Client: The target is the putative mRNA interferase YoeB from Bacteroidota: MYEVVLSKEAIEDYRELKHSHNAAFTKRIDRMLHQLEDTPTQGIGQPEPLKHQRSGYWSRRIDRPNRLVYRIDDETMTVRVESLIGHYED

The starting nanobody is: QVQLVESGGGLVQAGGSLRLSCAASGSTSTLLTMGWYRQAPGKQRELVAVITLFGSTEYADSVEGRSTISSDNAKNTVYLQLSSLKPEDTAVYYCNAGVGLRPRLRGDSNYWGQGTQVTVSS

Predicted structure:
């Protein structure tokens, strides 16, 4: 089982999304975060590995403009969530 | 580094109430969980209550219905309200804070306070 930790940016993102969205939206994010403890590469939000400049990172879709971006460290059994806001067409 | 300071312990008669406080200072911006554990003489440290960044709470069976954990995020402080106290609630109460999503009895990324004594007389 992985220890899931959030960066300062990810915590600020979570608070912003919780403030600007309803409880069902927040519950979906909570569920995604808890799934990372057991199955960091499988679950809701279509988990996929990122390519090129972001190689080594993973992404799950929260909604159209927002992605859960995280890195899996199997040596320490840790998932580091780096951000939740962003990933719309830029 | 995170520092945790407990307060509010003391001697109370059975049936009484107490409110414990734990103030966190230092590098607190990545903390996800805060909570309370207790250890009676000759026993292992056990979970009492925990609250998460998500606002969810979890209580040990032994205090469920008699305790309430809450937080004041502006002050980086968590509170444990204990009521209907019994002599078996006598223990040192420790504040705990961690960076992980789940409450834990043990872990390298946890911070502990010094403890505050709660003594419940019959």
């Amino acid at each position: 089982m992985y220890e899931v930790v959030l960066s300062k940016e990810a915590i600020e993102d979570y608070r912003e999304l919780k403030h600007s969205h309803n409880a069902a939206f927040t519950k979906r994010i909570d569920r995604m975060l808890h799934q990372l403890e057991d199955t960091p590469t499988q679950g809701i939000g279509q988990p996929e590995p990122l390519k090129h400049q972001r190689s080594g990172y993973w992404s799950r879709r929260i909604d159209r403009p927002n992605r859960l971006v995280y890195r899996i460290d199997d040596e320490t059994m840790t998932v580091r969530v780096e951000s939740l806001i962003g990933h719309y067409e830029d | 580094q995170v520092q945790l300071v407990e307060s509010g312990g003391g001697l109370v008669q059975a049936g009484g109430s107490l409110r414990l406080s734990c103030a966190a200072s230092g590098s607190t911006s990545t903390l996800l969980t805060m909570g309370w554990y207790r250890q009676a003489p000759g026993k292992q440290r056990e979970l009492v209550a925990v609250i998460t960044l998500f606002g969810s709470t979890e209580y040990a069976d032994s205090v469920e219905g008699r305790s309430t954990i809450s937080s004041d995020n502006a002050k980086n402080t968590v509170y444990l309200q204990l009521s209907s106290l019994k002599p078996e609630d006598t223990a040192v109460y420790y504040c705990n804070a961690g960076v992980g999503l789940r409450p834990r009895l043990r872990g390298d990324s946890n911070y502990w306070g010094q403890g505050t004594q709660v003594t419940v007389s019959s």

Consultant: However plausible they seem, the structures and binding effects here are all computed, not measured.

Client: Numbering sequentially along each chain, if the binder's Ser29Gly and Arg102Ile variant were made, would it lose grip on the target?

Consultant: Yes, its grip is predicted to loosen. In the starting binder, Ser29 in CDR1 rests against the target's Lys8, while Arg102 in CDR3 touches the target's Met1 and forms a salt bridge with Glu37. Neither replacement can be placed reliably. Isoleucine cannot pair with a negative charge, and glycine may loosen the loop, but either mutation could be responsible. The starting design remains the running best.

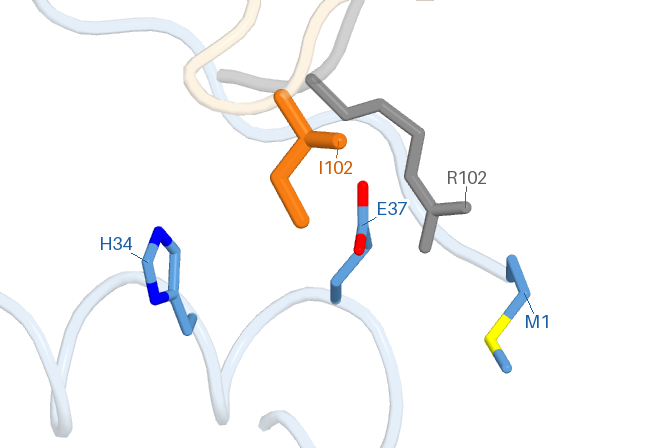
Arg102Ile near the target's Met1, His34 and Glu37, with the old side chain gray, the new one orange and target residues blue. Here and below, any dashes link polar atoms that lie close in one sampled model; the text goes by what most predictions agree on, which may be fewer bonds.

Client: What consequence does Leu53Phe, in CDR2, have for binding?

Consultant: Predicted binding becomes stronger. Leucine contacts the target's Ile11, whereas phenylalanine lies against Leu6 on a target strand and Tyr14 on a helix. The broad aromatic ring probably covers this hydrophobic patch more fully. The mutation is carried forward.

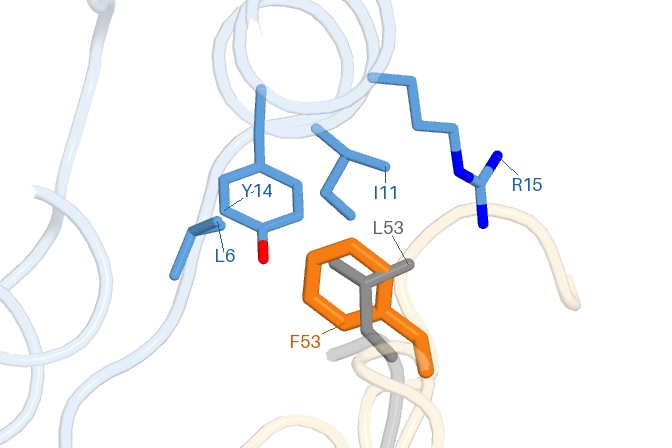
Leu53Phe beside the target's Leu6, Ile11, Tyr14 and Arg15.

Client: Is complex formation favoured or disfavoured by adding Phe54Leu in CDR2 and Leu101Ile in CDR3?

Consultant: Favoured, the predictions say. Leu54 keeps the contacts with the target's Tyr14 and Leu33 and adds His34. Ile101 preserves a backbone-to-backbone hydrogen bond with the target's Val4, still nestles against Val4 and Leu33, and also reaches His34 and Glu37. The binder's Thr30 loses touch with the target's Lys8. Both new shapes may suit the helical surface around His34, though neither can be credited alone. Both join the running best.

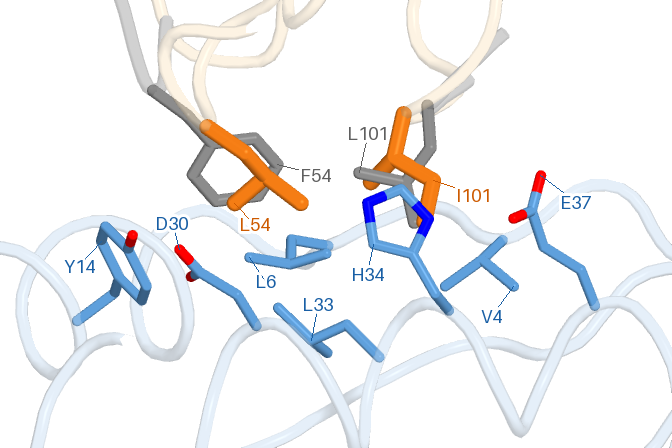
Leu101Ile and Phe54Leu among the target's Val4, Tyr14, Leu33, His34 and Glu37.

Client: Would Ser56Pro, in CDR2, make the binder lose grip?

Consultant: No, its modelled grip tightens greatly. Neither serine nor proline makes a lasting contact with the target here. Elsewhere, the binder's Thr30 returns to the target's Lys8, and Phe53 picks up the contact with the target's Leu6 also seen when that ring is first introduced. Proline restricts the backbone, so it may hold the loop in a shape that presents Phe53 and Leu54 well, but that is an inference. Pro56 is kept.

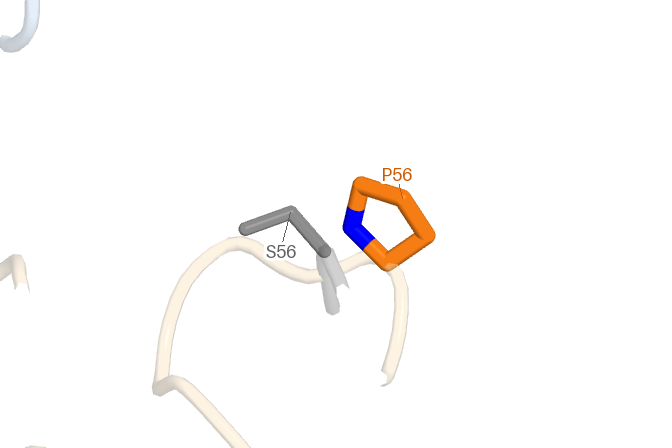
Ser56Pro, with no target residue close enough to be drawn.

Client: What do Phe53Leu and Ile101Leu together do to binding?

Consultant: Binding is expected to become much weaker. Both restore starting residues. Phe53 in the running best spans the target's Leu6, Ile11 and Tyr14, while leucine meets Tyr14 and Arg15. Leu101 retains the backbone bond to the target's Val4 but gives up His34 and Glu37, and the binder's Thr30 leaves the target's Lys8. Poorer packing at both sites is a likely cause, although their shares cannot be separated. Phe53 and Ile101 stay.

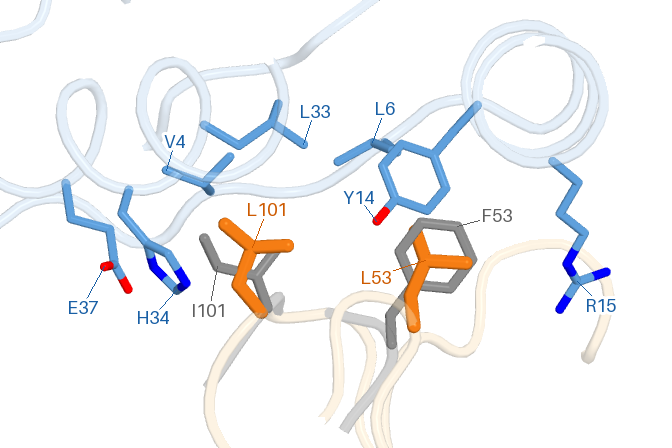
Ile101Leu and Phe53Leu with the target's Val4, Leu6, Tyr14, Arg15, Leu33, His34 and Glu37.

Client: Do Val99Leu and Asp108Ala, both in CDR3, favour or disfavour the complex?

Consultant: Neither; predicted formation is about the same. Val99 sits against the target's Val5, while the longer leucine only grazes Val4, Val5 and Leu6. Binder position 108 has no persistent target contact as aspartate or alanine, so removing its charge breaks no evident pairing across the interface. Neither mutation is kept.

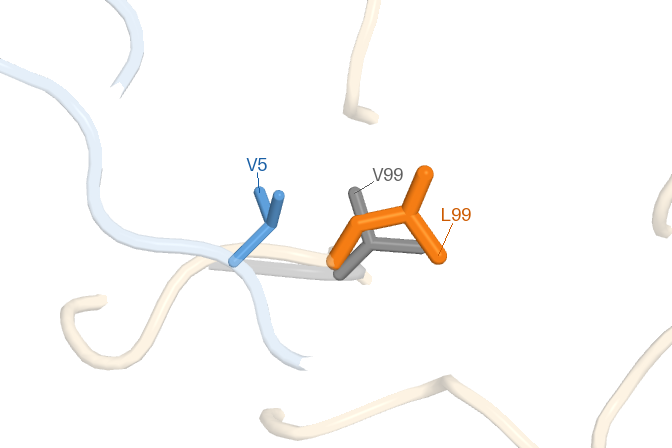
Val99Leu next to the target's Val5.

Client: If the Leu54Val variant were made, would it lose grip?

Consultant: No, its computed grip stays about the same. Valine still meets the target's Tyr14, Leu33 and His34 and adds Asp30, while the binder's Phe53 gains the target's Arg15. The extra contacts bring no clear benefit, suggesting that either aliphatic side chain covers this spot adequately. Leu54 stays.

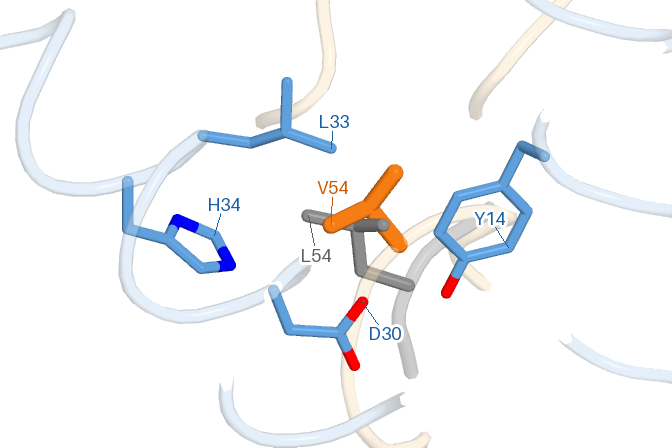
Leu54Val with the target's Tyr14, Asp30, Leu33 and His34.

Client: What consequence does Val99Leu have by itself?

Consultant: Essentially none; predicted binding is unchanged. Again, steady packing against the target's Val5 gives way to glancing contact with Val4, Val5 and Leu6. This stretch of strand seems to offer no reward for extra bulk. The matching result also suggests that Asp108Ala has little effect in the earlier pair. The running best keeps Val99.

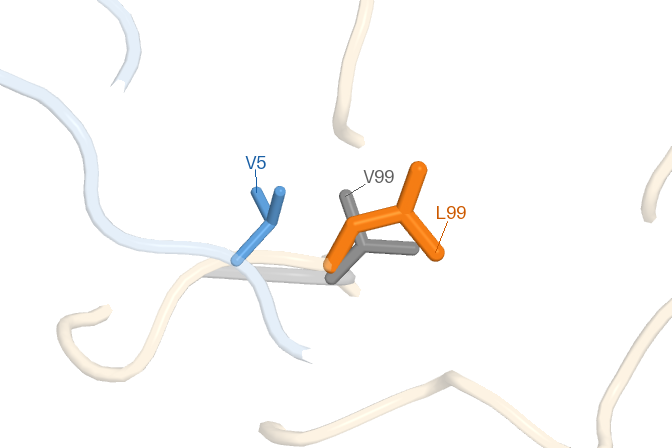
Val99Leu and the target's Val5.

Client: Is complex formation favoured or disfavoured by Gly107Ser in CDR3?

Consultant: Neither; it is largely unaffected in the predictions. Glycine has no stable contact, and serine just brushes the target's Glu3. Meanwhile, the binder's Arg104 loses its salt bridge to that glutamate, which hints that the bridge contributes little. Gly107 stays.

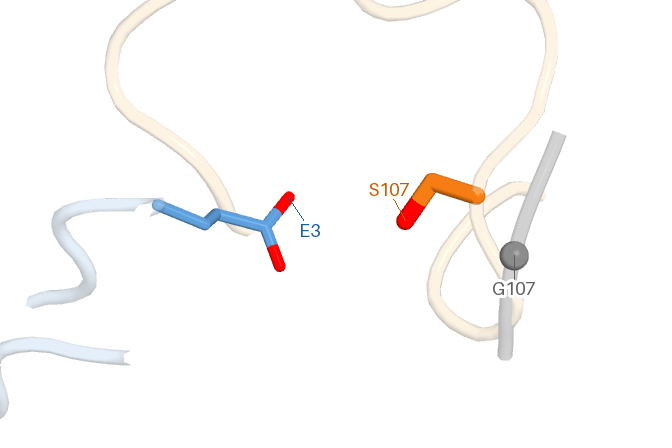
Gly107Ser near the target's Glu3.

Client: Would a design with Phe53Thr lose grip on the target?

Consultant: Yes, its grip is predicted to loosen sharply. Of the target's Leu6, Ile11 and Tyr14, threonine reaches only Tyr14. The binder's Thr30 and Leu54 also lose their respective contacts with the target's Lys8 and His34. A small, polar side chain probably leaves the hydrophobic patch poorly covered and lets its neighbours shift. Since this mutation comes alone, it supports the importance of Phe53, which stays.

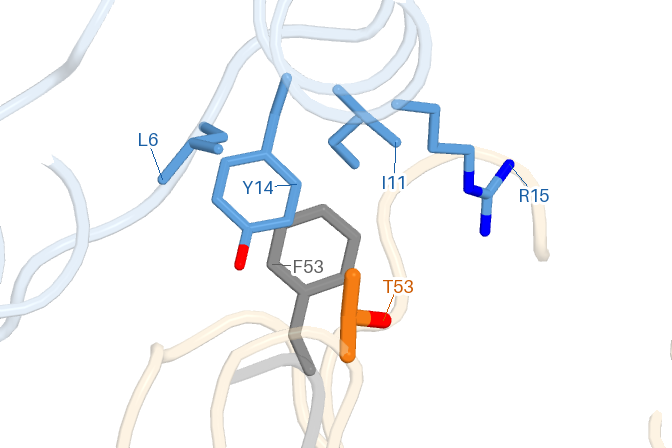
Phe53Thr beside the target's Leu6, Ile11, Tyr14 and Arg15.

Client: How does Leu32Ala, in CDR1, affect binding?

Consultant: Modelled binding becomes far weaker. In the running best, Leu32 presses against the target's Leu6 and Ile11, sharing that patch with the binder's Phe53. Alanine holds no consistent contact, and the binder's Ser109 also loses its hydrogen bond to the target's Glu3. A lone methyl group presumably leaves a gap in the hydrophobic cluster. Leu32 is retained.

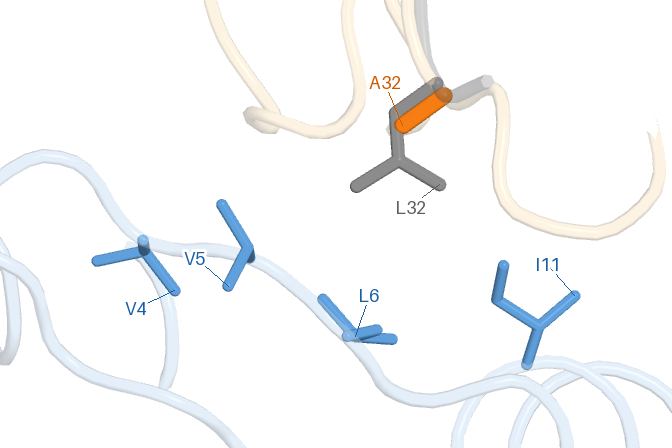
Leu32Ala with the target's Val4, Val5, Leu6 and Ile11.

Client: Is the complex favoured or disfavoured when Val99Leu and Gly107Ser are combined?

Consultant: Neither; its formation is expected to be much the same. Leu99 again trades packing against the target's Val5 for light contact along the strand. Ser107, unlike glycine, now hydrogen-bonds to the target's Glu3, while the salt bridge from the binder's Arg104 disappears. One polar interaction may simply replace another. The running best is unchanged.

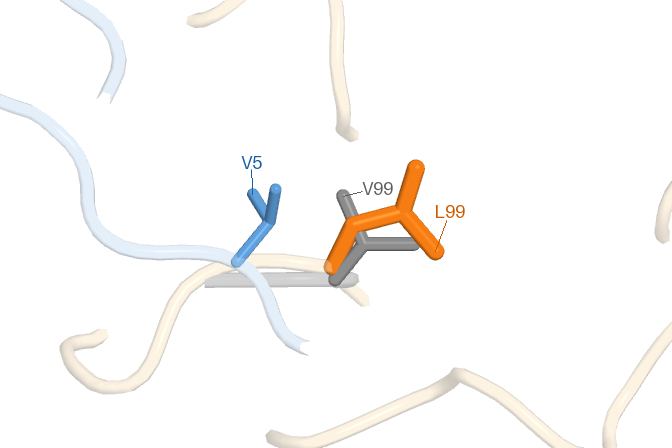
Val99Leu alongside the target's Val5.

Client: With Thr30Ile in CDR1 and Phe53Gly, would the binder lose grip?

Consultant: Yes, its predicted grip loosens a great deal. Thr30 lies against the target's Lys8 and Ile11, which isoleucine scarcely reaches. Gly53 exchanges the ring's packing for backbone hydrogen bonds to the target's Tyr14 and Lys18, and the binder's Leu31 gains a backbone hydrogen bond to the target's Arg15. However, the binder's Leu32 and Leu54 lose the target's Ile11 and His34 respectively, and the salt bridge from its Arg104 breaks.

The new hydrogen bonds apparently cannot replace the lost hydrophobic packing. That fits the other results at position 53, though Thr30Ile may contribute too. Neither mutation is kept.

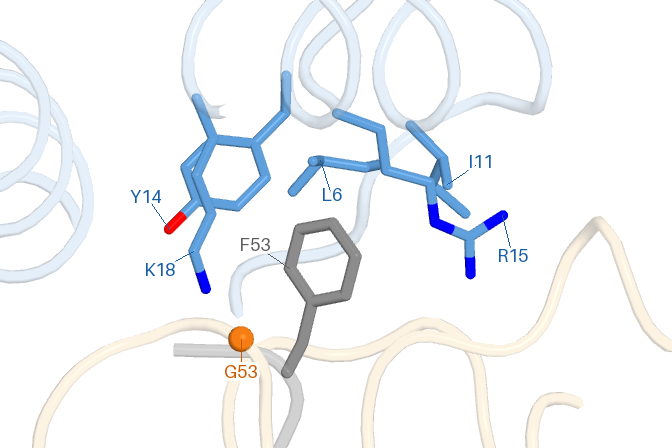
Phe53Gly with the target's Leu6, Ile11, Tyr14, Arg15 and Lys18.

Client: What consequence does Ile101Tyr have for binding?

Consultant: Computed binding becomes much weaker. Tyrosine retains the backbone bond to the target's Val4 and the contacts with Val4, Leu33, His34 and Glu37, even adding a hydrogen bond to Glu37. Its own contacts therefore don't explain the result. Elsewhere, though, the binder's Leu54 loses the target's His34, and Val99 loses the target's Val5. The bulky ring may prop the surfaces apart. Ile101 stays.

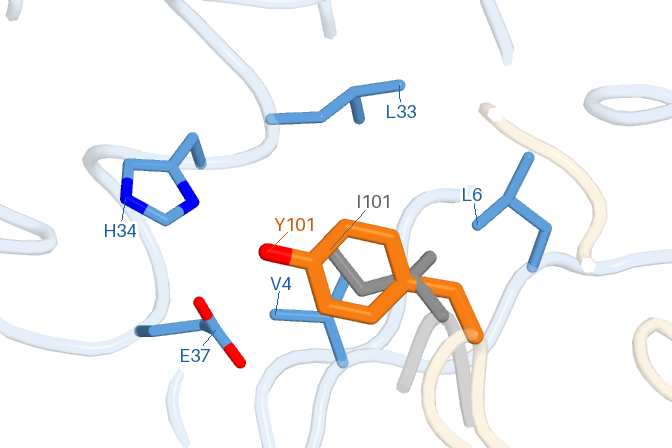
Ile101Tyr among the target's Val4, Leu6, Leu33, His34 and Glu37.

Client: Does Leu32Tyr favour or disfavour complex formation?

Consultant: Formation is strongly disfavoured in the predictions. Leucine fits against the target's Leu6 and Ile11, but the tyrosine's position is too uncertain to assign contacts. A large ring with a polar tip may not fit this site, though that remains a guess. Leu32 stays.

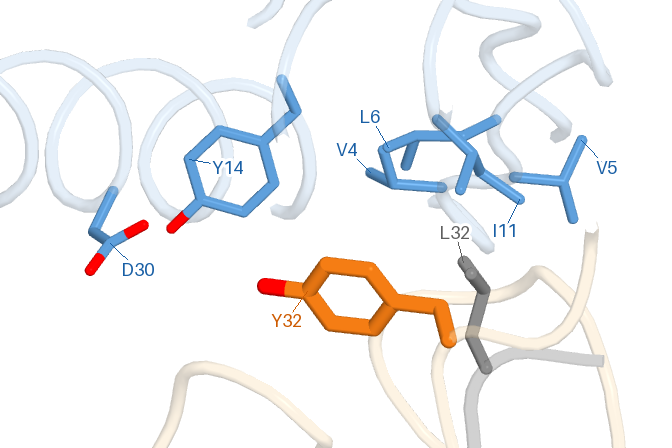
Leu32Tyr near the target's Val4, Val5, Leu6, Ile11, Tyr14 and Asp30.

Client: If Leu32Tyr were paired with Val99Leu, would that design lose grip?

Consultant: Yes, its modelled grip is far looser than that of the running best. Here Tyr32 touches the target's Ile11 and hydrogen-bonds to the backbone of Leu6, in place of leucine's packing against both. Leu99 only skims the target's Val5 and its neighbours, and the binder's Arg104 switches its salt bridge from the target's Glu3 to Glu37. Since Val99Leu alone is about neutral and Leu32Tyr alone is very costly, tyrosine is the likely cause. Neither is carried forward.

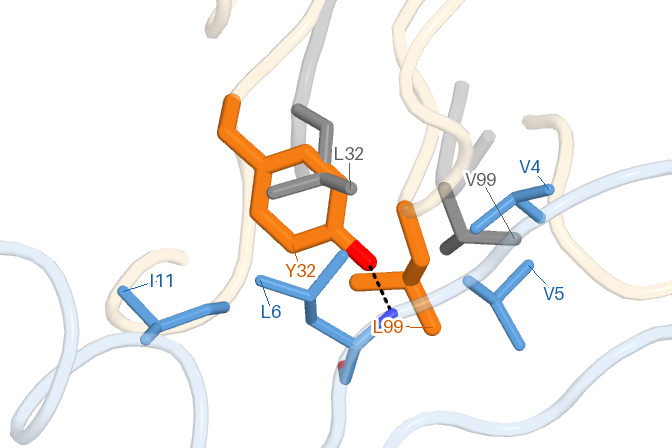
Leu32Tyr and Val99Leu with the target's Val4, Val5, Leu6 and Ile11.

Client: What does Arg104Gln, in CDR3, do to binding?

Consultant: Very little; predicted binding is about the same. Glutamine still rests against the target's Glu3 but lacks the charge for arginine's salt bridge. Such bridges often yield little net gain because both partners must shed water, which may apply here. Arg104 stays.

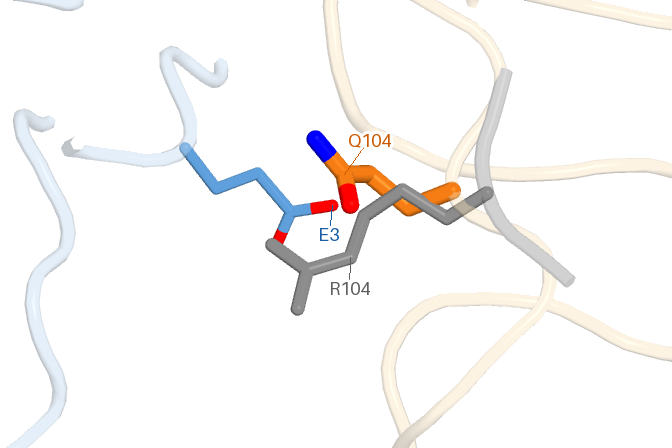
Arg104Gln beside the target's Glu3.

Client: Which design is best overall?

Consultant: The one carrying Leu53Phe, Phe54Leu, Ser56Pro and Leu101Ile. It is predicted to bind far better than the start, and its interface is modelled with confidence. Its sequence is: QVQLVESGGGLVQAGGSLRLSCAASGSTSTLLTMGWYRQAPGKQRELVAVITFLGPTEYADSVEGRSTISSDNAKNTVYLQLSSLKPEDTAVYYCNAGVGIRPRLRGDSNYWGQGTQVTVSS

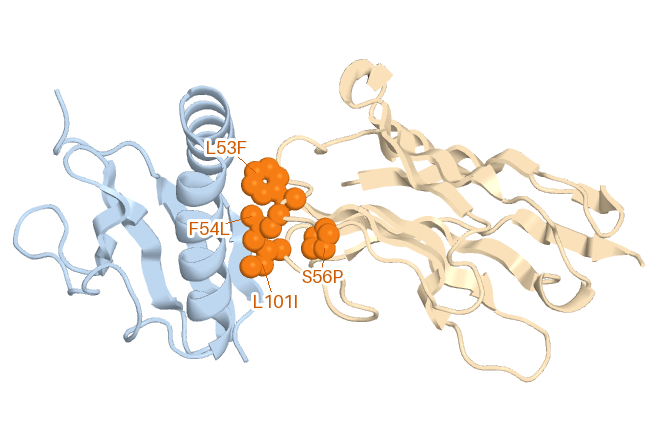
The whole final complex, with the target pale blue, the binder pale orange and side chains that differ from the start as orange spheres.

Client: What does this target want from a binder?

Consultant: The predictions favour closely fitted hydrophobic side chains over the target's Leu6, Ile11 and Tyr14. That means phenylalanine at binder position 53, where the smaller residues tried fare worse, and leucine at 32, where both alanine and tyrosine are costly. Near the target's Leu33 and His34, they favour moderate aliphatic side chains: leucine or valine at binder position 54, and isoleucine at 101, whose backbone bonds to the target's Val4. They also strongly favour proline at 56, perhaps because it shapes the loop.

Binder positions 99, 104, 107 and 108 tolerate the mutations tried, and the salt bridge to the target's Glu3 looks dispensable. Keeping the binder's Arg102 opposite the target's Glu37 is prudent, although no design isolates its contribution. The predictions argue against shrinking 32 or 53, placing tyrosine at 32 or 101, and accepting new hydrogen bonds at the expense of hydrophobic packing.